Side-Chain Substitutions in a Minibinder Against a Bacterial UspA Domain

The target was a bacterial UspA domain-containing protein, with this sequence: MKSLNKILLNLDAAVESQHALDFAVFLAKNCSATIIAVNIVNKNVVTNLARFSDNSIAEIEVELEENGWRYLYDAEEKAKSQEARIVIIQEYGYPEQALPKLAAEYKVDMIIIGQNPQIRKDVVQGKIAEQLIEHAPCAVLVVN

The starting design was a three-helix minibinder of 64 residues: SLVEDARQAEKIVPYWNGDEAYILARLLRKALKKVTDPEEKEALRRALEKAEEFVKWQEERYNN

Folding the sequences together gives this model.
Amino acid sequence: MKSLNKILLNLDAAVESQHALDFAVFLAKNCSATIIAVNIVNKNVVTNLARFSDNSIAEIEVELEENGWRYLYDAEEKAKSQEARIVIIQEYGYPEQALPKLAAEYKVDMIIIGQNPQIRKDVVQGKIAEQLIEHAPCAVLVVN
Amino acid sequence: SLVEDARQAEKIVPYWNGDEAYILARLLRKALKKVTDPEEKEALRRALEKAEEFVKWQEERYNN
Repeated sequence: MKSLNKILLNLDAAVESQHALDFAVFLAKNCSATIIAVNIVNKNVVTNLARFSDNSIAEIEVELEENGWRYLYDAEEKAKSQEARIVIIQEYGYPEQALPKLAAEYKVDMIIIGQNPQIRKDVVQGKIAEQLIEHAPCAVLVVN
Repeated sequence: SLVEDARQAEKIVPYWNGDEAYILARLLRKALKKVTDPEEKEALRRALEKAEEFVKWQEERYNN
């Protein structure tokens, strides 16, 4: 029987990400699993923001990195206060590529992501949930 | 071109998180203070409006 030992959690600023964290902590505590919480500084976002900046791309990268670490530290504090095991990491890249790669590298049993329920089918493609369903080496849980 | 960049930002902002939209809004406000071309100003203003709407929507959800 396969057990739930490692959970890869994608963390960002979205409220859905906080709901995903709560669910990950619940699962980790009840299954004695370890959460690997990752914040990914999105290269596409950095590039797009840089088009409007007088300053260097590095200043945008630093701001996004600092915000990401804040989310990771808050998640670490919440998980530890509930006696759930957690490891926090930050990556620079593309979430749709990084999450499957990290899942394989750490041999996680599940990826948990938050997804904005307002994403309409008629405006967008390349959604991370669709990419993960196609490429992830494990179960994917999407939290609203 | 700045017009093309602003129009692209207007289209993609709903798929970002609140931090990213907040930064975009700040940068667009700075750009609007310096731009004089009417077409560029309008495109930037539209993108800013979209980014500010998204930030406000995210803040309301985060606080509820």

The site included a helical stretch of the target bearing Val45, Asn48, Leu49, Arg51 and Phe52, the neighbouring residues Glu63, Asn67 and Tyr71, and two segments around Ala13 and Ile119. All structures and changes in binding described here were computed, and none was measured. Each trial altered the incumbent, meaning the best design so far, and was compared with it.

Trial 1. With Leu24 to Asn and Phe54 to Leu, predicted recognition of the target was far poorer than in the starting design. Leu24, in the binder's second helix, had rested against the target's Leu49 and Phe52, while Phe54, in the third, only grazed target Asn116. The variant could not be placed reliably. A polar amide is a poor partner for two hydrophobic side chains, but neither substitution was tested alone.

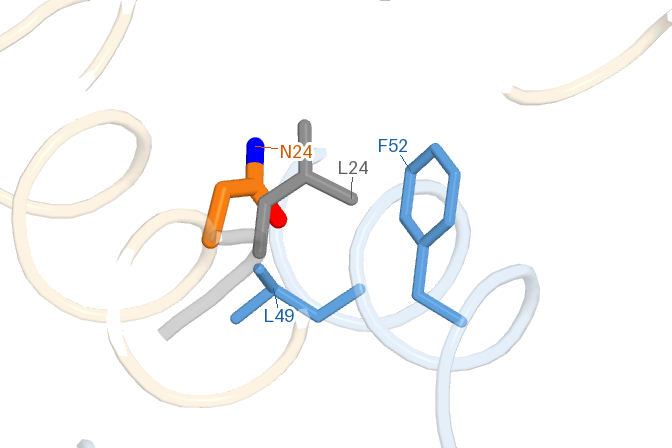
Leu24 to Asn beside target Leu49 and Phe52, with the old side chain in gray, the new one in orange and target residues in blue. In every panel, a dashed line is a polar contact in that particular model; the text follows the consensus of the predictions, so the two can differ.

Trial 2. The modelled effect of Asp5 to Phe with Lys30 to Phe was a large reduction in target engagement. Asp5, in the first helix, had formed a salt bridge with target Arg51 and touched Phe52; Lys30, in the second, scarcely reached target Asp54. No dependable complex emerged. Phenylalanine cannot keep the salt bridge, which may account for some of the loss.

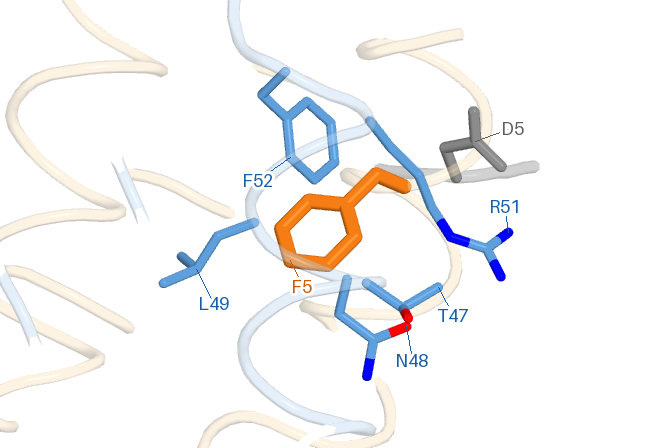
Asp5 to Phe, laid onto the earlier design's pose, with target Asn48, Arg51 and Phe52.

Trial 3. The variant carrying Asp5 to Tyr and Leu24 to Arg was predicted to bind far more weakly than the incumbent. Its position on the target was uncertain. It gave up the acid paired with target Arg51 and put a charge where leucine had met Leu49 and Phe52, and either change could have been costly.

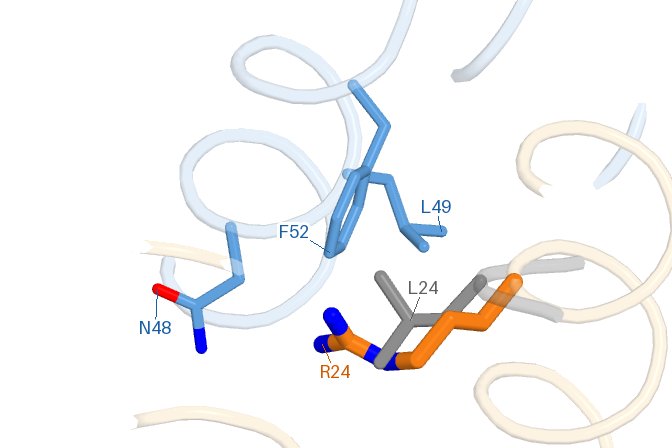
Leu24 to Arg near target Asn48, Leu49 and Phe52.

Trial 4. Glu20 to Met with Arg26 to Gly was classed as strongly lowering predicted affinity. In the second helix, Glu20 had lain against target Val45 and Arg26 had paired with target Glu63. No reliable binding geometry remained. Glycine removes that salt bridge and tends to destabilize helices, although its share of the loss was not isolated.

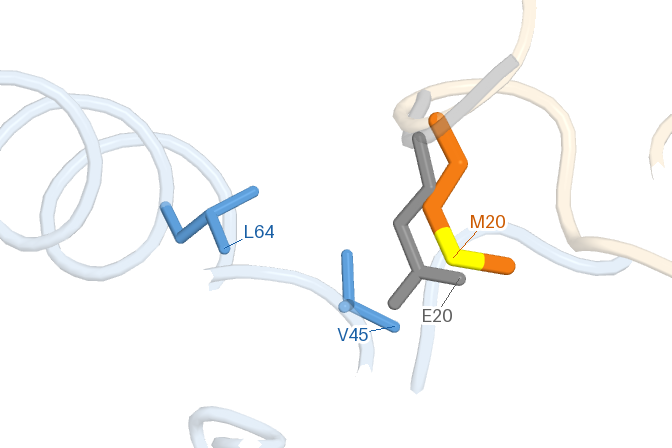
Glu20 to Met near target Val45 and Leu64.

Trial 5. According to the structural model, Trp16 to Leu with Leu28 to His greatly decreased binding. From the loop after the first helix, Trp16 had covered target Val45, Asn48 and Leu49, while Leu28 in the second helix met Phe52. The variant found no settled placement, perhaps because both changes reduced the hydrophobic surface on offer.

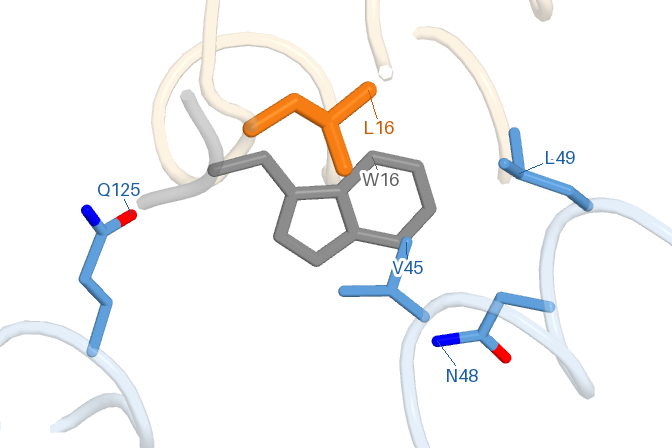
Trp16 to Leu with target Val45, Asn48, Leu49 and Gln125.

Trial 6. The binder with Lys30 to Leu was a predicted hit comparable to the incumbent, which was retained. Lysine's faint contact with target Asp54 gave way to no consistent contact, and binder Tyr15 gained one with target Gln125. Position 30 thus appeared peripheral, casting more suspicion on the Asp5 substitution in trial 2.

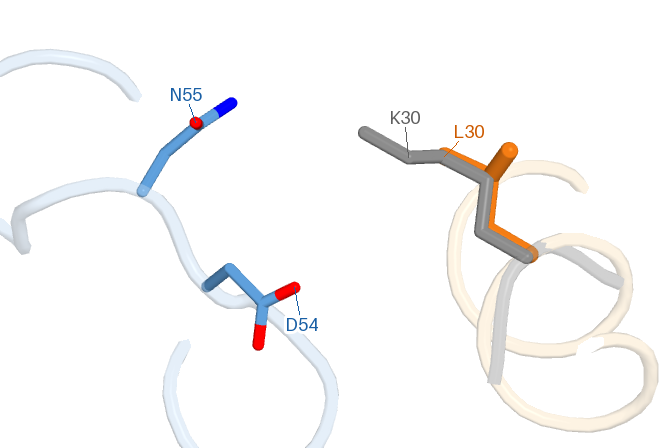
Lys30 to Leu near target Asp54 and Asn55.

Trial 7. With Gln8 to Glu and Leu27 to His, predicted recognition was greatly improved, and the variant became the incumbent. Leu27, in the second helix, had touched target Leu49, Phe52 and Ser53. Histidine gave up Leu49, kept the other two and formed a hydrogen bond with Ser53. In the first helix, Gln8 had made no lasting contact, whereas glutamate brushed target Asn48 and Arg51.

Elsewhere, binder Ala6 reached Phe52, Tyr15 reached Gln125, Asp19 exchanged its hydrogen bond to Asn67 for a salt bridge with Arg70, and Ile23 left Leu64. A ring able to form hydrogen bonds plausibly suits the polar rim of a hydrophobic patch, and an acid suits the vicinity of arginine, but the credit belongs to the pair.

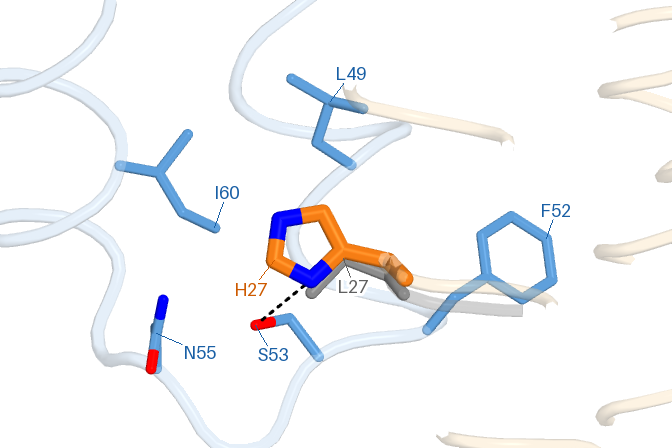
Leu27 to His with target Leu49, Phe52 and Ser53.

Trial 8. The computed effect of Phe54 to Arg was improved engagement, and the substitution was carried forward. Both side chains only skimmed target Asn116, so direct contact did not explain the gain. One helical turn away, however, binder Gln58 acquired a hydrogen bond to the backbone of target Ala13, suggesting an indirect benefit from the way the third helix settled.

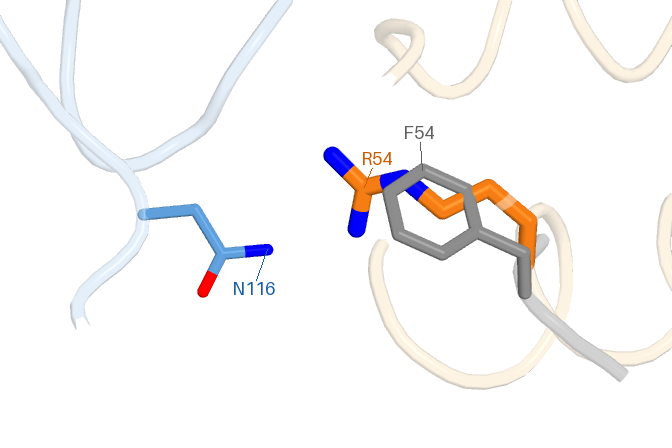
Phe54 to Arg beside target Asn116.

Trial 9. The variant with Ala6 to Leu and Gln58 to Tyr was expected to bind far more weakly than the incumbent. Tyrosine still touched target Ala14 but lost the bond to Ala13, and leucine made less contact with Phe52 than alanine had. Binder Leu2 and His27 left Phe52, while Ile12 (leaving Asn48) and Trp16 met it, and Glu8 paired with Arg51. The new contacts evidently did not compensate.

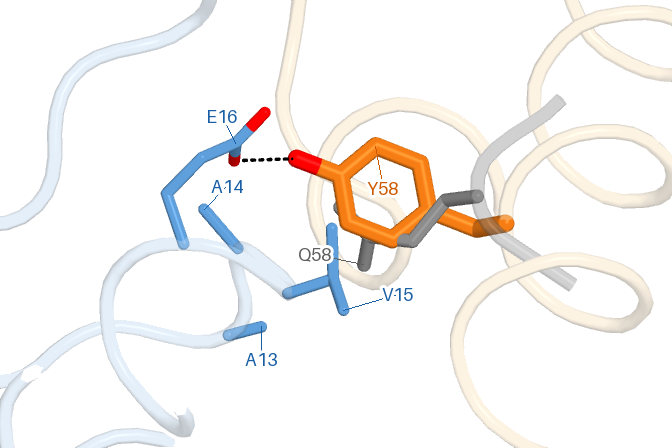
Gln58 to Tyr with the target segment from Ala13 to Glu16.

Trial 10. Gln58 to Tyr alone was rated as strongly affinity-lowering in the prediction. Again the contact with target Ala14 survived and the hydrogen bond to Ala13 did not. A bulky ring probably cannot address the backbone as a flexible amide can. This substitution was enough to explain trial 9, leaving the effect of Leu6 unresolved.

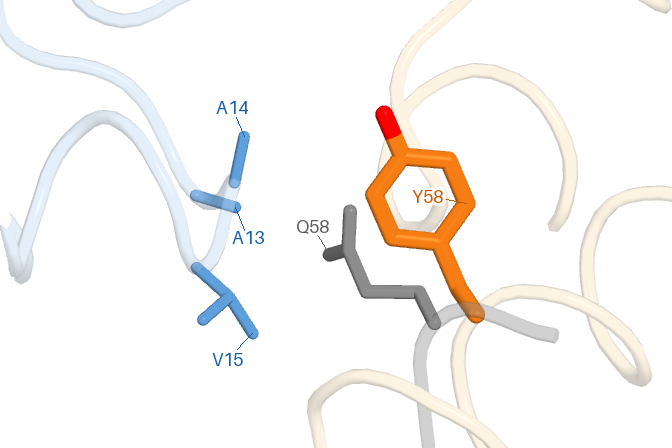
Gln58 to Tyr beside target Ala13, Ala14 and Val15.

Trial 11. The model indicated that Ile23 to Glu sharply decreased binding. From the second helix, isoleucine had contacted target Leu49 and Glu63. Glutamate still reached Leu49 but brought its negative charge close to that of Glu63. Repulsion, together with the loss of a nonpolar partner for Leu49, was the likely cause.

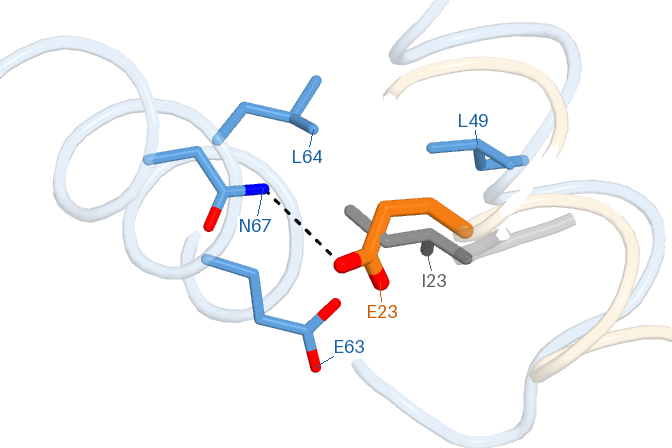
Ile23 to Glu with target Leu49, Glu63, Leu64 and Asn67.

Trial 12. Asn17 to Ser gave a weaker predicted hit than the incumbent. This loop residue kept its contacts with target Ala13 and Ala14 and added Asp12. Binder Arg54 also gained a salt bridge with target Glu16, and Gln58 a hydrogen bond to the Val15 backbone. These contacts did not explain the decline.

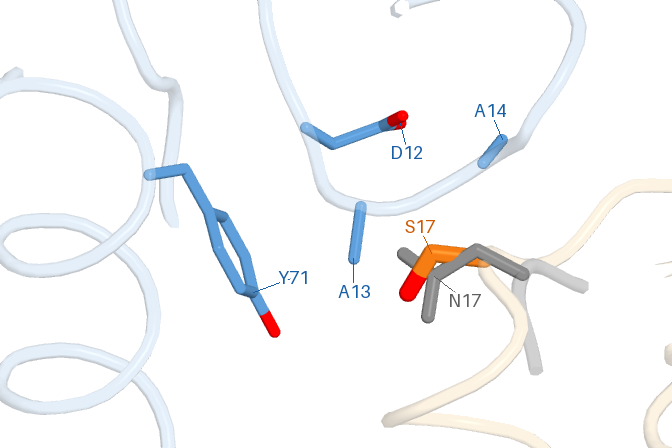
Asn17 to Ser with target Asp12, Ala13, Ala14 and Tyr71.

Trial 13. In the variant with Tyr15 to Ser and Trp57 to Leu, predicted recognition was improved, making it the new incumbent. At the end of the first helix, tyrosine had contacted target Ile119 and Val123; serine contacted Ile119 and Gln125. In the third helix, Trp57 had only brushed target Glu16, Asn116 and Gln118, and leucine made no regular contact. Binder Lys11 now lay against target Arg120 and Val123. Less bulk may have let this target loop approach, though the two substitutions were not separated.

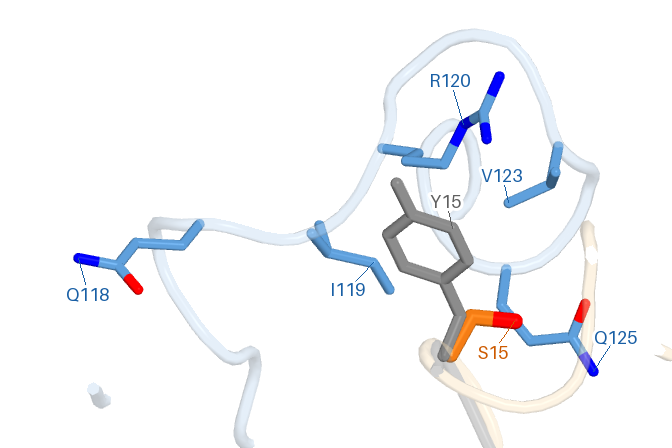
Tyr15 to Ser with target Ile119, Arg120, Val123 and Gln125.

Trial 14. The predicted effect of Lys11 to Leu with Glu20 to Ser was reduced engagement. Leucine barely reached target Arg120 and Val123, and serine replaced firm contact with Val45 by glancing contacts with Val45, Leu49 and Leu64. Binder Glu8 gained a salt bridge with Arg51 and Ser15 a hydrogen bond to Gln125. Both replacements were shorter, so lost reach at either position may have outweighed those gains.

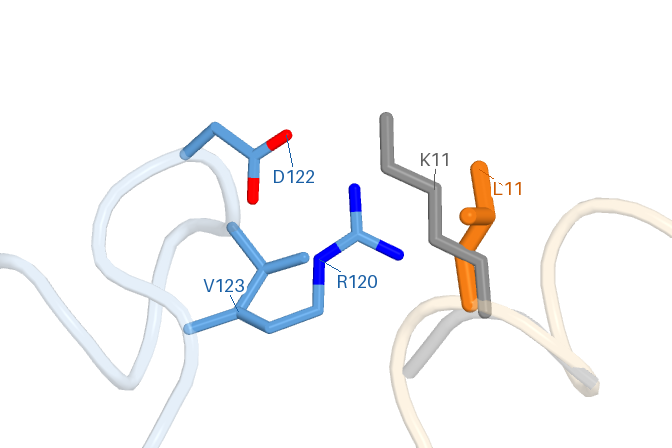
Lys11 to Leu near target Arg120, Asp122 and Val123.

Trial 15. Against the incumbent, the Trp16 to Gln variant was computed to bind far more weakly. Of the three target residues under the indole ring, Val45, Asn48 and Leu49, glutamine only grazed Asn48. Binder Ala6 also lost Phe52, and Lys11 lost Val123. This single substitution suggested that the broad ring both covers the patch and steadies nearby contacts.

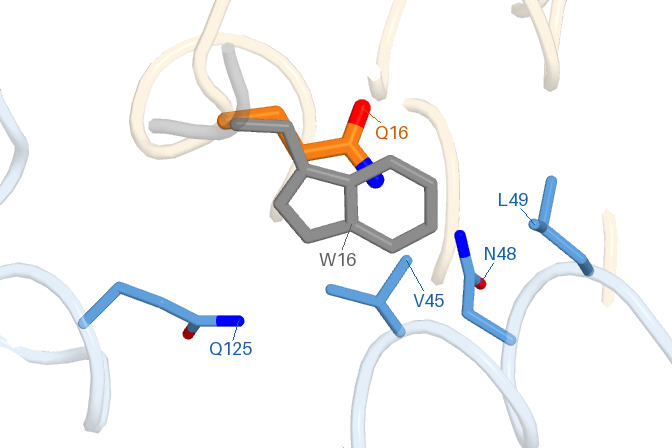
Trp16 to Gln with target Val45, Asn48, Leu49 and Gln125.

Trial 16. Trp16 to Met with Leu44 to Trp was classed as greatly lowering predicted affinity. No trustworthy complex was obtained. Methionine, like leucine and glutamine before it, lacks the breadth of an indole. Tryptophan may also have crowded the spot where Leu44, in the third helix, had touched target Phe52.

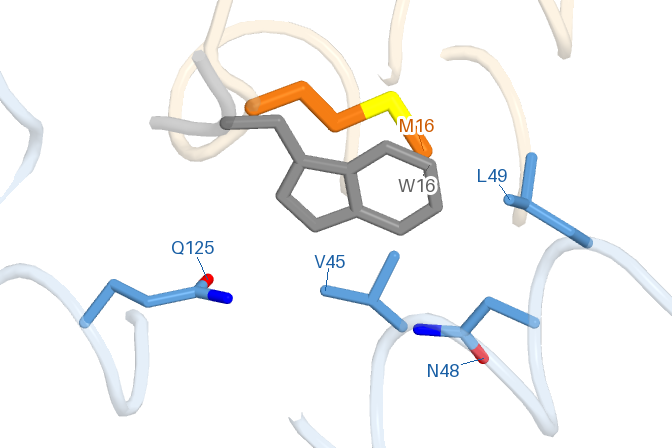
Trp16 to Met with target Val45, Asn48, Leu49 and Gln125.

Trial 17. According to the model, Leu24 to Tyr with Arg61 to Lys severely decreased binding. Arg61, in the third helix, had touched target Val15 and paired with Glu16. The variant could not be positioned with confidence. Because lysine keeps the positive charge, a poor fit of tyrosine against target Leu49 and Phe52 was the likelier cause, though this was not shown.

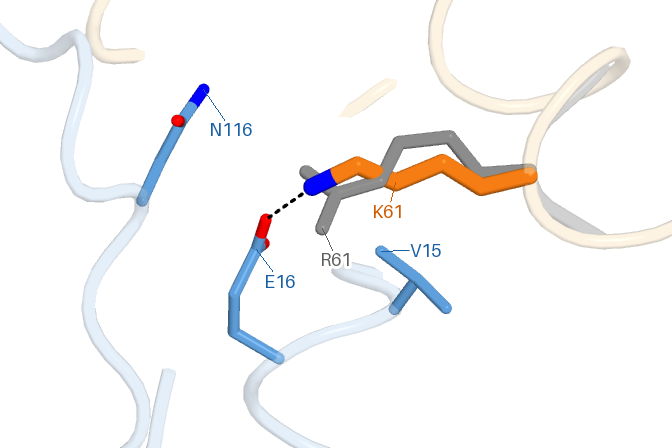
Arg61 to Lys near target Val15, Glu16 and Asn116.

Trial 18. The binder with Leu28 to Met was a comparable hit in the prediction, and the incumbent stood. Methionine preserved the contact with target Phe52, and binder Ser15 gained a hydrogen bond to target Gln125. A nonpolar side chain of similar size apparently served as well as leucine.

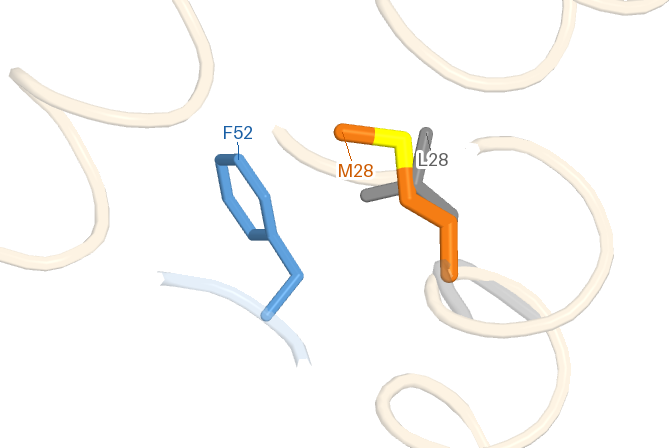
Leu28 to Met beside target Phe52.

Trial 19. With Ala6 to Met, predicted recognition was poorer than in the incumbent. Methionine still touched target Phe52, and binder Glu8 and Ile12 joined it, with Glu8 also meeting Arg51. However, Leu2 and His27 lost Phe52, and His27 lost its hydrogen bond to Ser53. The similar rearrangement with Leu6 suggested that extra bulk here displaces the neighbouring contacts.

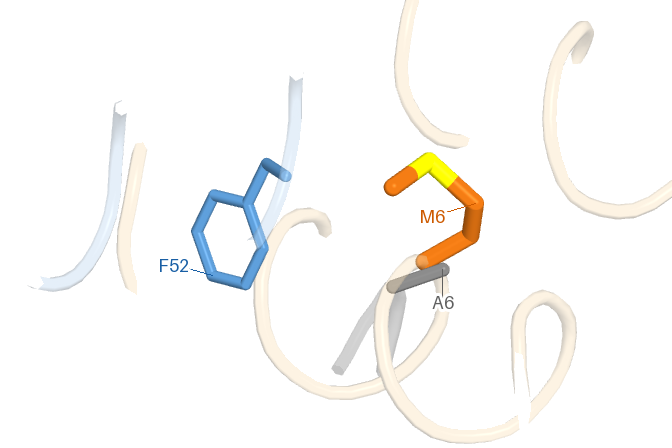
Ala6 to Met beside target Phe52.

The best design overall came from trial 13 and carried Gln8 to Glu, Tyr15 to Ser, Leu27 to His, Phe54 to Arg and Trp57 to Leu. Its interface was modelled with confidence, and it was predicted to bind far better than the starting design. Its sequence was: SLVEDAREAEKIVPSWNGDEAYILARHLRKALKKVTDPEEKEALRRALEKAEERVKLQEERYNN

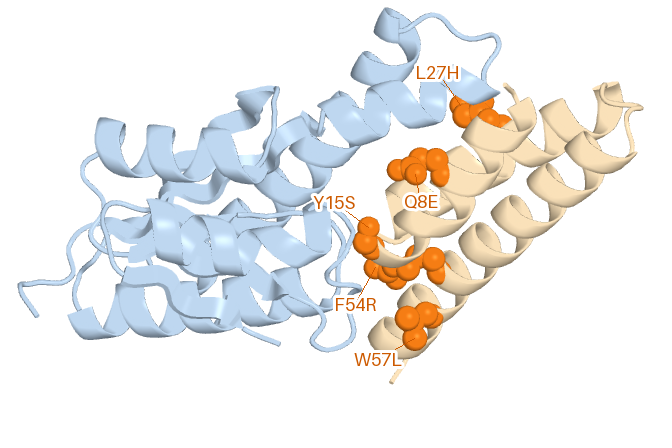
The final complex, with the target in pale blue, the binder in pale orange and the side chains that differ from the start as orange spheres.

For this target, the predictions favored a close nonpolar fit around its Phe52 and Leu49. That meant tryptophan at binder position 16, isoleucine at 23, a small residue at 6, and leucine or methionine at 28. Leucines at 24 and 44 also appeared worth keeping, although they were changed only in pairs.

Around this core, the best model placed binder Asp5 with target Arg51, Arg26 with Glu63, Lys34 with Asp54, Arg61 with Glu16, His27 with Ser53 and Asp19 with Tyr71. The predictions also favored Asn17, Arg54 and Gln58, although in the final model it was Tyr62 that bonded to the target's Ala13 backbone. Smaller side chains at 15 and 57 were favored together, and position 30 tolerated leucine. The changes to avoid, by these predictions, were shrinking Trp16, placing an acid beside target Glu63, and adding bulk at binder positions 6 or 58.